# Substitutions in an antibody Fv modelled against a RelE/ParE family toxin

The starting design is an antibody Fv set against a type II toxin-antitoxin system RelE/ParE family toxin from Actinomycetes. All structures and binding outcomes here come from computation, and none has been measured.

Target: MADVRFDSEPYVVYTELEKRVSSDLLAGIDDALDLLEEDPGDARVRRRSFRDGLWGIPVRDRIDDWLIVWEFHDTMPDAVVIRYLGTDPFA

Starting Fv: VH: QVQLLESGAVLARPGTSVKISCKASGFTSTSYFTHWVKQRPGQGLEWIGGNSPLFGITMYDPKFQGRVTITADTSTSTVFMELSSLRSEDTAVYYCAREVLLDAFYWGQGTLVTVSS VL: DIQMTQSPSSLSASVGDRVTITCKASQDVGRTFSWYQQKPEKAPKSLIYYADNLADGVPSRFSGSGSGTDYTLTISSLQPEDFATYYCLQARGYTLTFGGGTKVEIK

Numbering is sequential along each chain. Heavy CDR-H1 lies along target S8, E9 and Y84, and heavy R98 forms a salt bridge with target E9. In CDR-H2, heavy F55 rests on a hydrophobic patch spanning target F50, L67, V69, Y84, P89 and F90. CDR-H3 covers target V12, V13, E16 and W66, while the light chain meets target R20, I63, D64, W66, T87 and P89.

Each round modifies the template, the best design so far, and is compared with it.

## Round 1

Heavy F55->L + light Y49->L leaves the modelled interface essentially unchanged. The smaller heavy L55 keeps only target F50 from its patch, and light framework position 49 remains peripheral. New salt bridges, light D56 to target R20 and light R92 to target D65, may offset the lost packing. The template stays.

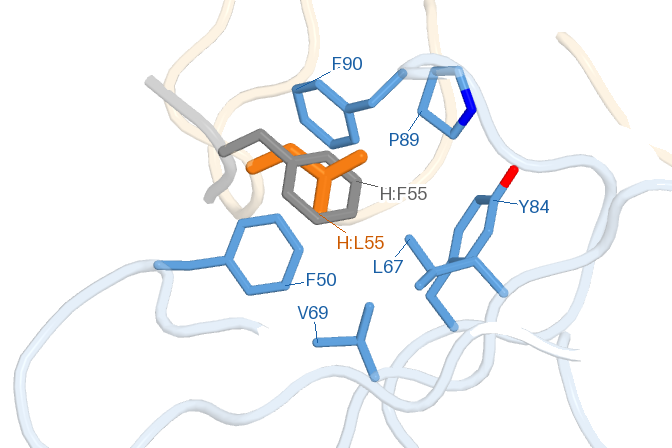
Heavy F55->L near target F50, V69, Y84 and P89, with the old side chain gray, the new one orange and target residues blue. Here and below, any dashes link polar atoms that lie close in one sampled model; the description keeps to bonds found in a majority of the models.

## Round 2

For heavy L54->Y + light G93->T, the predicted effect is strongly negative. Previously, heavy L54 packed against target L54 and light G93 grazed target P89. Both replacements are larger and could crowd these sites, but the variant has no reliable placement from which to judge. It is dropped.

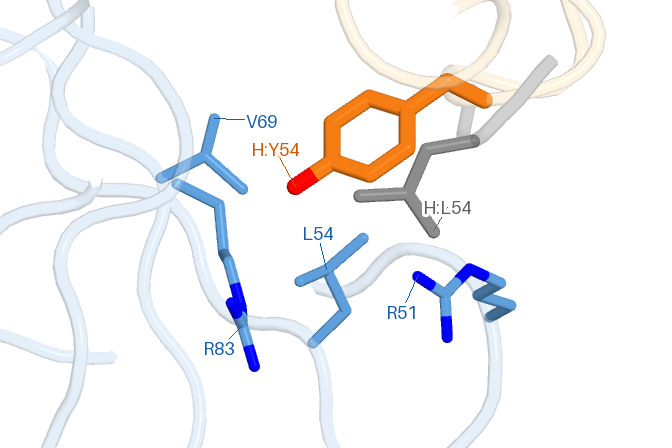
Heavy L54->Y beside target R51, L54, V69 and R83.

## Round 3

With heavy V100->S + light R31->Y, the modelled interface improves. Light R31 sat near the like charge of target R20. Tyrosine removes that pairing, keeps the backbone hydrogen bond to target D64 and packs along target R62, I63 and D64. Heavy position 100 is marginal before and after. Relief of repulsion is plausible, though untested alone. This becomes the template.

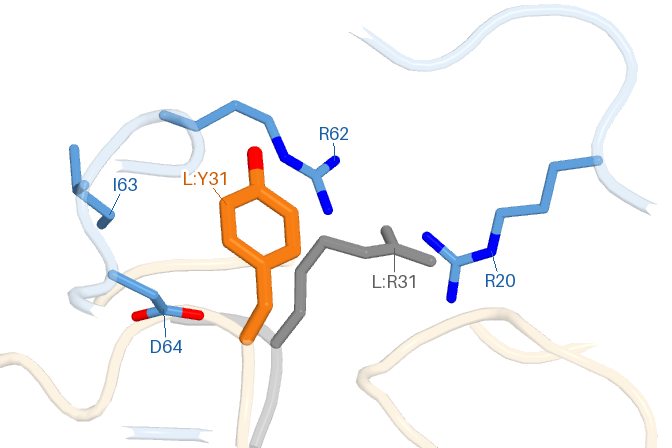
Light R31->Y among target R20, R62, I63 and D64.

## Round 4

The predicted effect of heavy F55->L + light N53->S + light R92->L + light Y94->H is positive. Light H94 retains the packing on target P89 and adds hydrogen bonds to target Y84 and T87, suggesting that a compact polar ring suits this site. Heavy L55 now holds target F50, Y84, P89 and F90. Light S53 preserves a hydrogen bond to target R20, and light L92 packs on target D64. All four carry forward, their individual shares unknown.

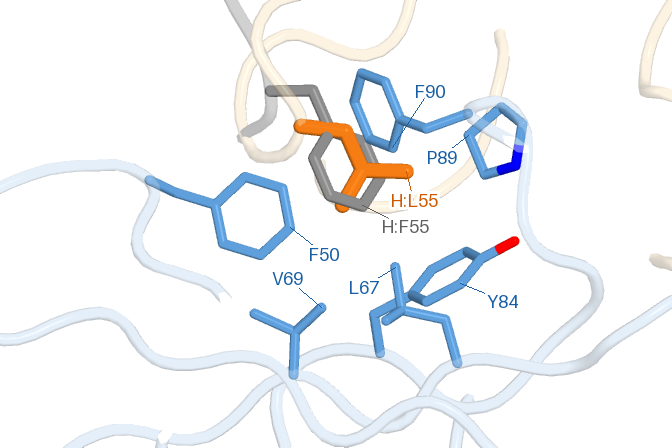
Heavy F55->L against target F50, Y84, P89 and F90.

## Round 5

The modelled interface deteriorates sharply under heavy Y32->T + heavy F33->Y + heavy L101->G + light Y50->F. Heavy Y32 spanned target E9, P10, V13, Y84 and L85, whereas threonine only brushes target E9. Glycine gives up heavy L101's packing on target W66, G86 and T87. Heavy Y33 keeps target P89 and light F50 broadens its contacts, so the two truncations are the likelier causes. None is kept.

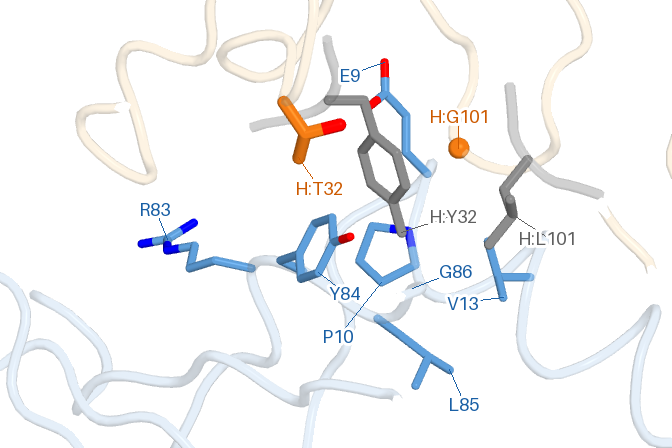
Heavy Y32->T + heavy L101->G near target E9, P10, V13, Y84 and L85.

## Round 6

Heavy S100->I + light L92->K has a positive predicted effect. Neither new side chain contacts the target consistently, and light position 92 loses its packing on target D64. Elsewhere, heavy L55 gains target V69, but the contacts do not clearly explain the result. The pair enters the template.

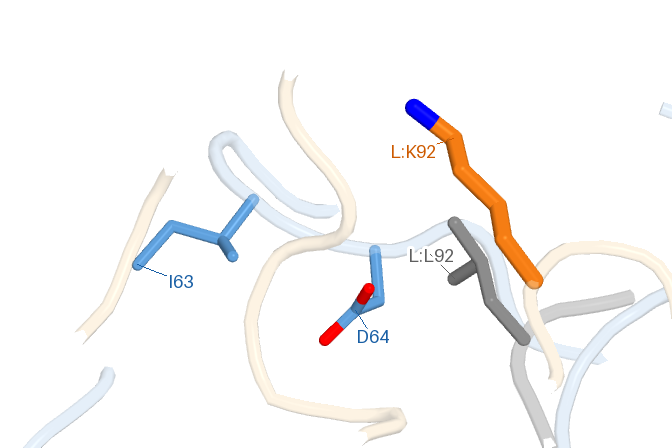
Light L92->K near target I63 and D64.

## Round 7

With heavy S29->G + heavy S31->R + heavy L101->I + light G93->M, the modelled interface deteriorates. Heavy G29 lets go of target E9, and heavy R31 loses serine's hydrogen bond to the target R83 backbone and its packing on target Y84. Heavy I101 still covers target V12 and E16, while light M93 packs on target P89 and A91. A loosened CDR-H1 may outweigh that addition. The template stands.

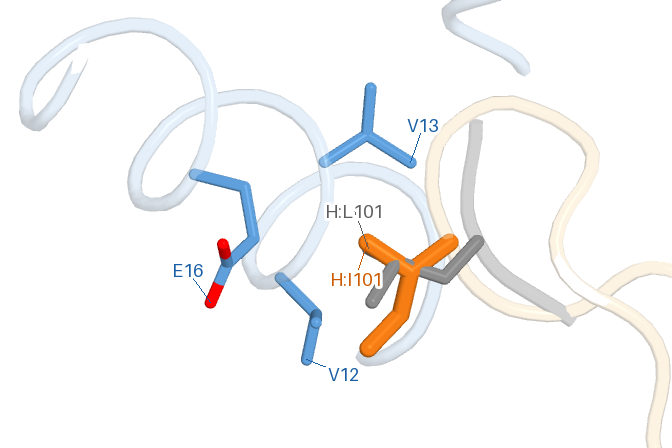
Heavy L101->I facing target V12, V13 and E16.

## Round 8

Heavy L55->N + heavy L102->N produces a large negative predicted effect. Heavy L55 covered target F50, V69, Y84 and P89, and heavy L102 covered target L17 and W66. No dependable pose emerges, possibly because these hydrophobic surfaces offer polar amides little compensation for shedding water. Both leucines stay.

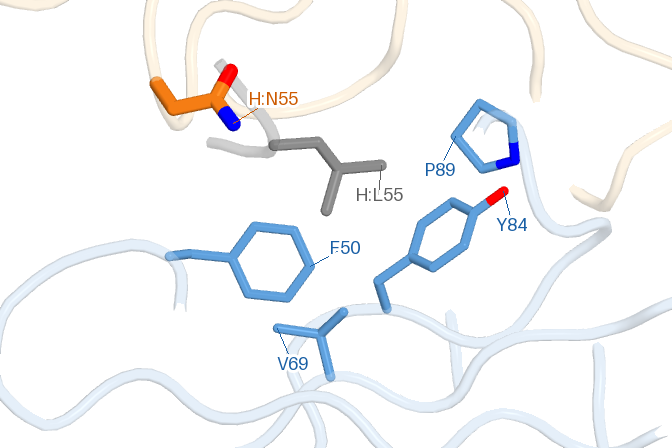
Heavy L55->N, overlaid on the earlier design's pose, with target F50, V69, Y84 and P89.

## Round 9

After heavy S29->Y + heavy L55->K + light V29->P + light Y31->F, the modelled interface deteriorates severely. The complex cannot be placed with confidence. Lysine would put a charge in the hydrophobic patch, and tyrosine could crowd heavy S29's contact with target E9. The two light residues only skimmed the target around D64, although proline might reshape their loop. The set is discarded.

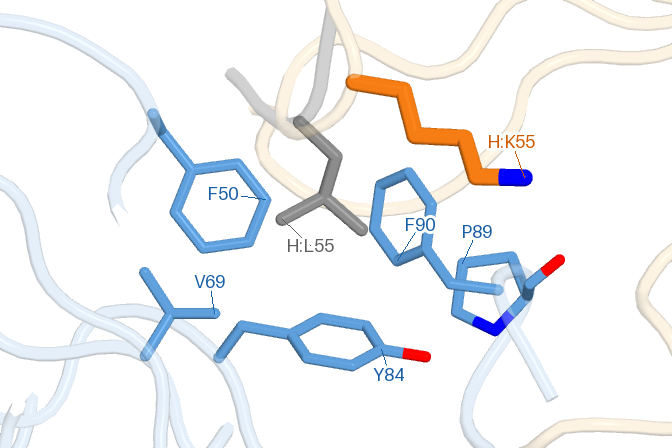
Heavy L55->K, superimposed on the earlier design's pose, among target F50, V69, Y84, P89 and F90.

## Round 10

The predicted effect is negative for heavy I57->F + heavy R98->K. Heavy F57 packs on target P89 and F90, as isoleucine did. Heavy K98 keeps the charge but loses the salt bridge to target E9, which may need arginine's reach and broad guanidinium group. Neither is retained.

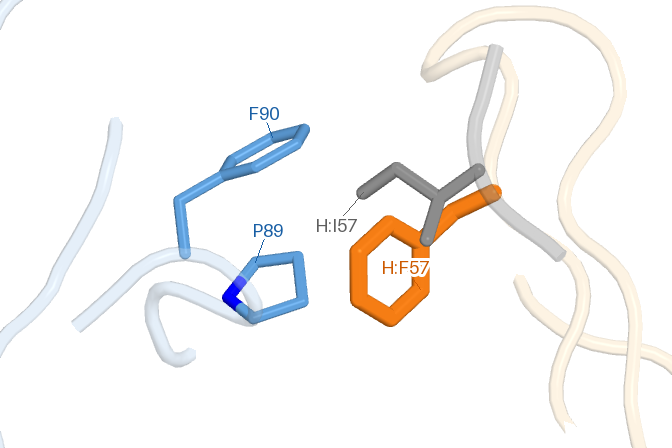
Heavy I57->F beside target P89 and F90.

## Round 11

Heavy Y32->Q + light Y50->E makes the modelled interface deteriorate. Heavy Q32 keeps target E9 but loses target P10, Y84 and the hydrogen bond to the L85 backbone. Light E50 trades packing on target R20 and W66 for a salt bridge with that arginine, apparently too little to replace two aromatic rings. The tyrosines remain.

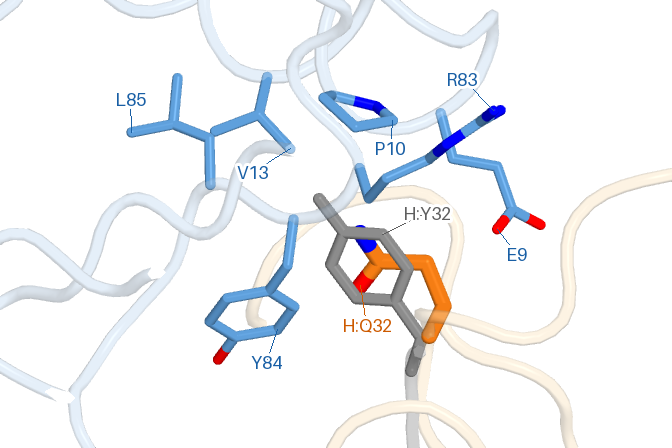
Heavy Y32->Q near target E9, P10, Y84 and L85.

## Round 12

Light D52->E + light H94->T gives a negative predicted effect. The longer light E52 loses aspartate's salt bridge to target R20. Light T94 still packs on target P89 but lacks histidine's hydrogen bonds to target Y84 and T87. Both sites seem sensitive to side-chain geometry, and the template is unchanged.

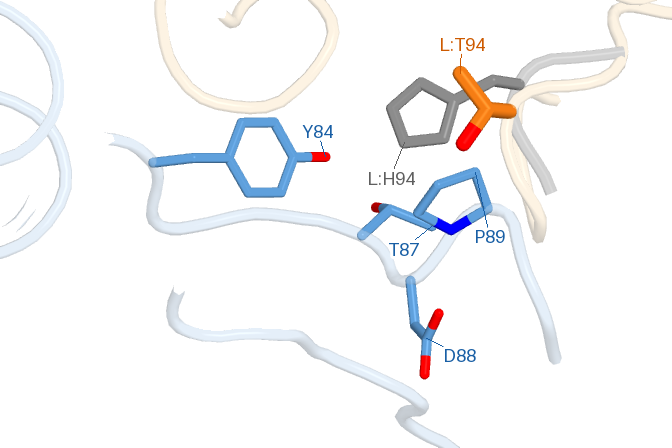
Light H94->T alongside target Y84, T87 and P89.

## Round 13

With heavy L54->M + light T32->Y, the predicted effect is heavily negative. Heavy M54 keeps leucine's partners, target L54 and R83. Light Y32, replacing a marginal threonine, adds hydrogen bonds to target D64 and W66. Heavy S29 loses packing on target E9, but the contacts hardly account for so large a decline. The pair is set aside.

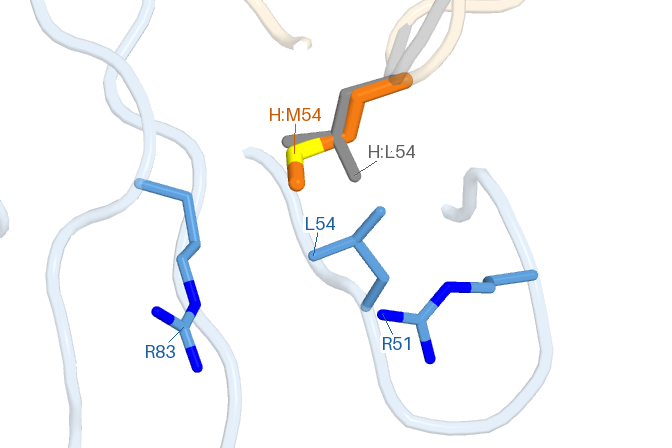
Heavy L54->M next to target R51, L54 and R83.

## Round 14

The modelled interface deteriorates with heavy T28->K + heavy R98->N + light G30->P + light Y49->I. Heavy K28 exchanges hydrogen bonds to target S8 and E9 for a salt bridge to target D7, while approaching the like charge of target R83. Heavy N98 loses the salt bridge to target E9. Light P30 packs on target I63, and light I49 makes no lasting contact. Disruption around target E9 is a likely cause. The template holds.

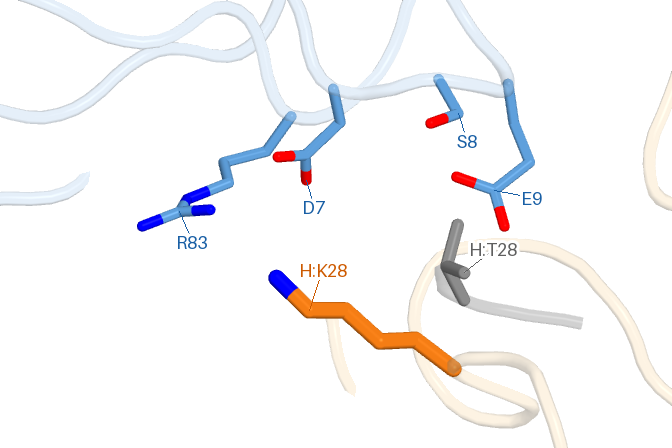
Heavy T28->K among target D7, S8, E9 and R83.

## Round 15

For light Y49->K + light G93->K, the predicted effect is negative. Light K93 gains a salt bridge and a backbone hydrogen bond to target D64, while light K49 loses a faint contact with target E16. Meanwhile heavy L55 loses target V69 and heavy S29 rearranges against target E9, so the local gain may cost fit elsewhere. Neither lysine is kept.

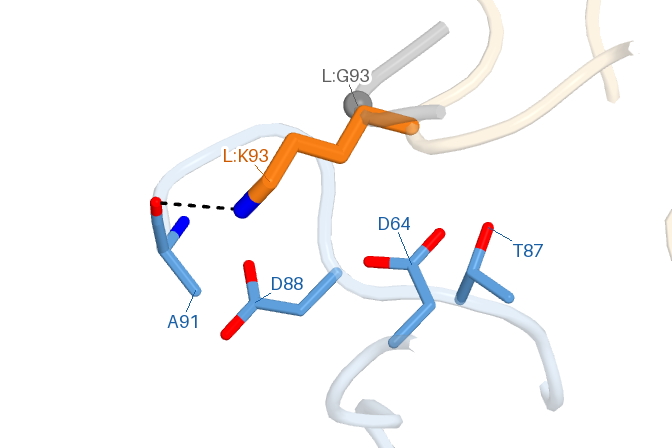
Light G93->K near target D64, T87, D88 and A91.

## The resulting design

The best design comes from round 6 and carries heavy F55->L + heavy V100->I + light R31->Y + light N53->S + light R92->K + light Y94->H. Its modelled interface is confidently placed and greatly improved over the start.

Final Fv: VH: QVQLLESGAVLARPGTSVKISCKASGFTSTSYFTHWVKQRPGQGLEWIGGNSPLLGITMYDPKFQGRVTITADTSTSTVFMELSSLRSEDTAVYYCAREILLDAFYWGQGTLVTVSS VL: DIQMTQSPSSLSASVGDRVTITCKASQDVGYTFSWYQQKPEKAPKSLIYYADSLADGVPSRFSGSGSGTDYTLTISSLQPEDFATYYCLQAKGHTLTFGGGTKVEIK

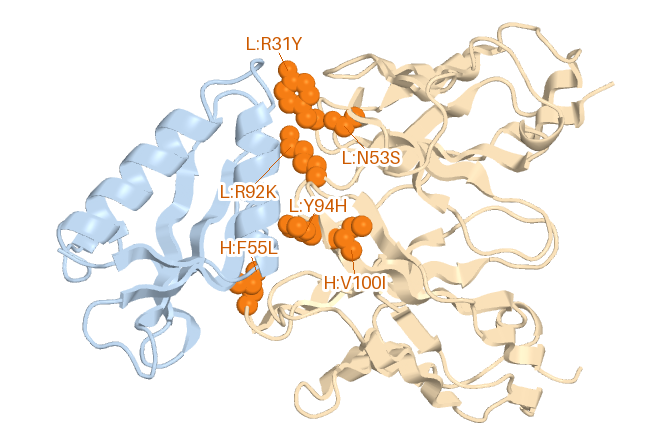
The final complex, with the target pale blue, the binder pale orange and side chains that differ from the start as orange spheres.

## What this target wants

Because substitutions were always tested together, these preferences are inferences. Around target S8, E9, R83 and Y84, the predictions favor small hydroxyl-bearing residues at heavy 28, 29 and 31, tyrosine at heavy 32 and arginine at heavy 98.

They favor hydrophobic cover from heavy L54, L55 and I57 over the target patch that includes F50, L54, V69, P89 and F90; phenylalanine also serves at heavy 55. Heavy L101 and L102 supply similar cover over target V12, L17 and W66.

On the light chain, the predictions favor histidine at 94 for hydrogen bonding to target Y84 and T87, with Y50, D52 and S53 around target R20, and tyrosine over arginine at 31.

They disfavor polar or charged side chains on the hydrophobic surfaces, shrinking heavy Y32 and losing the salt bridge to target E9. Every variant replacing heavy L54 or light G93 also fares worse in the model, even when it adds contacts.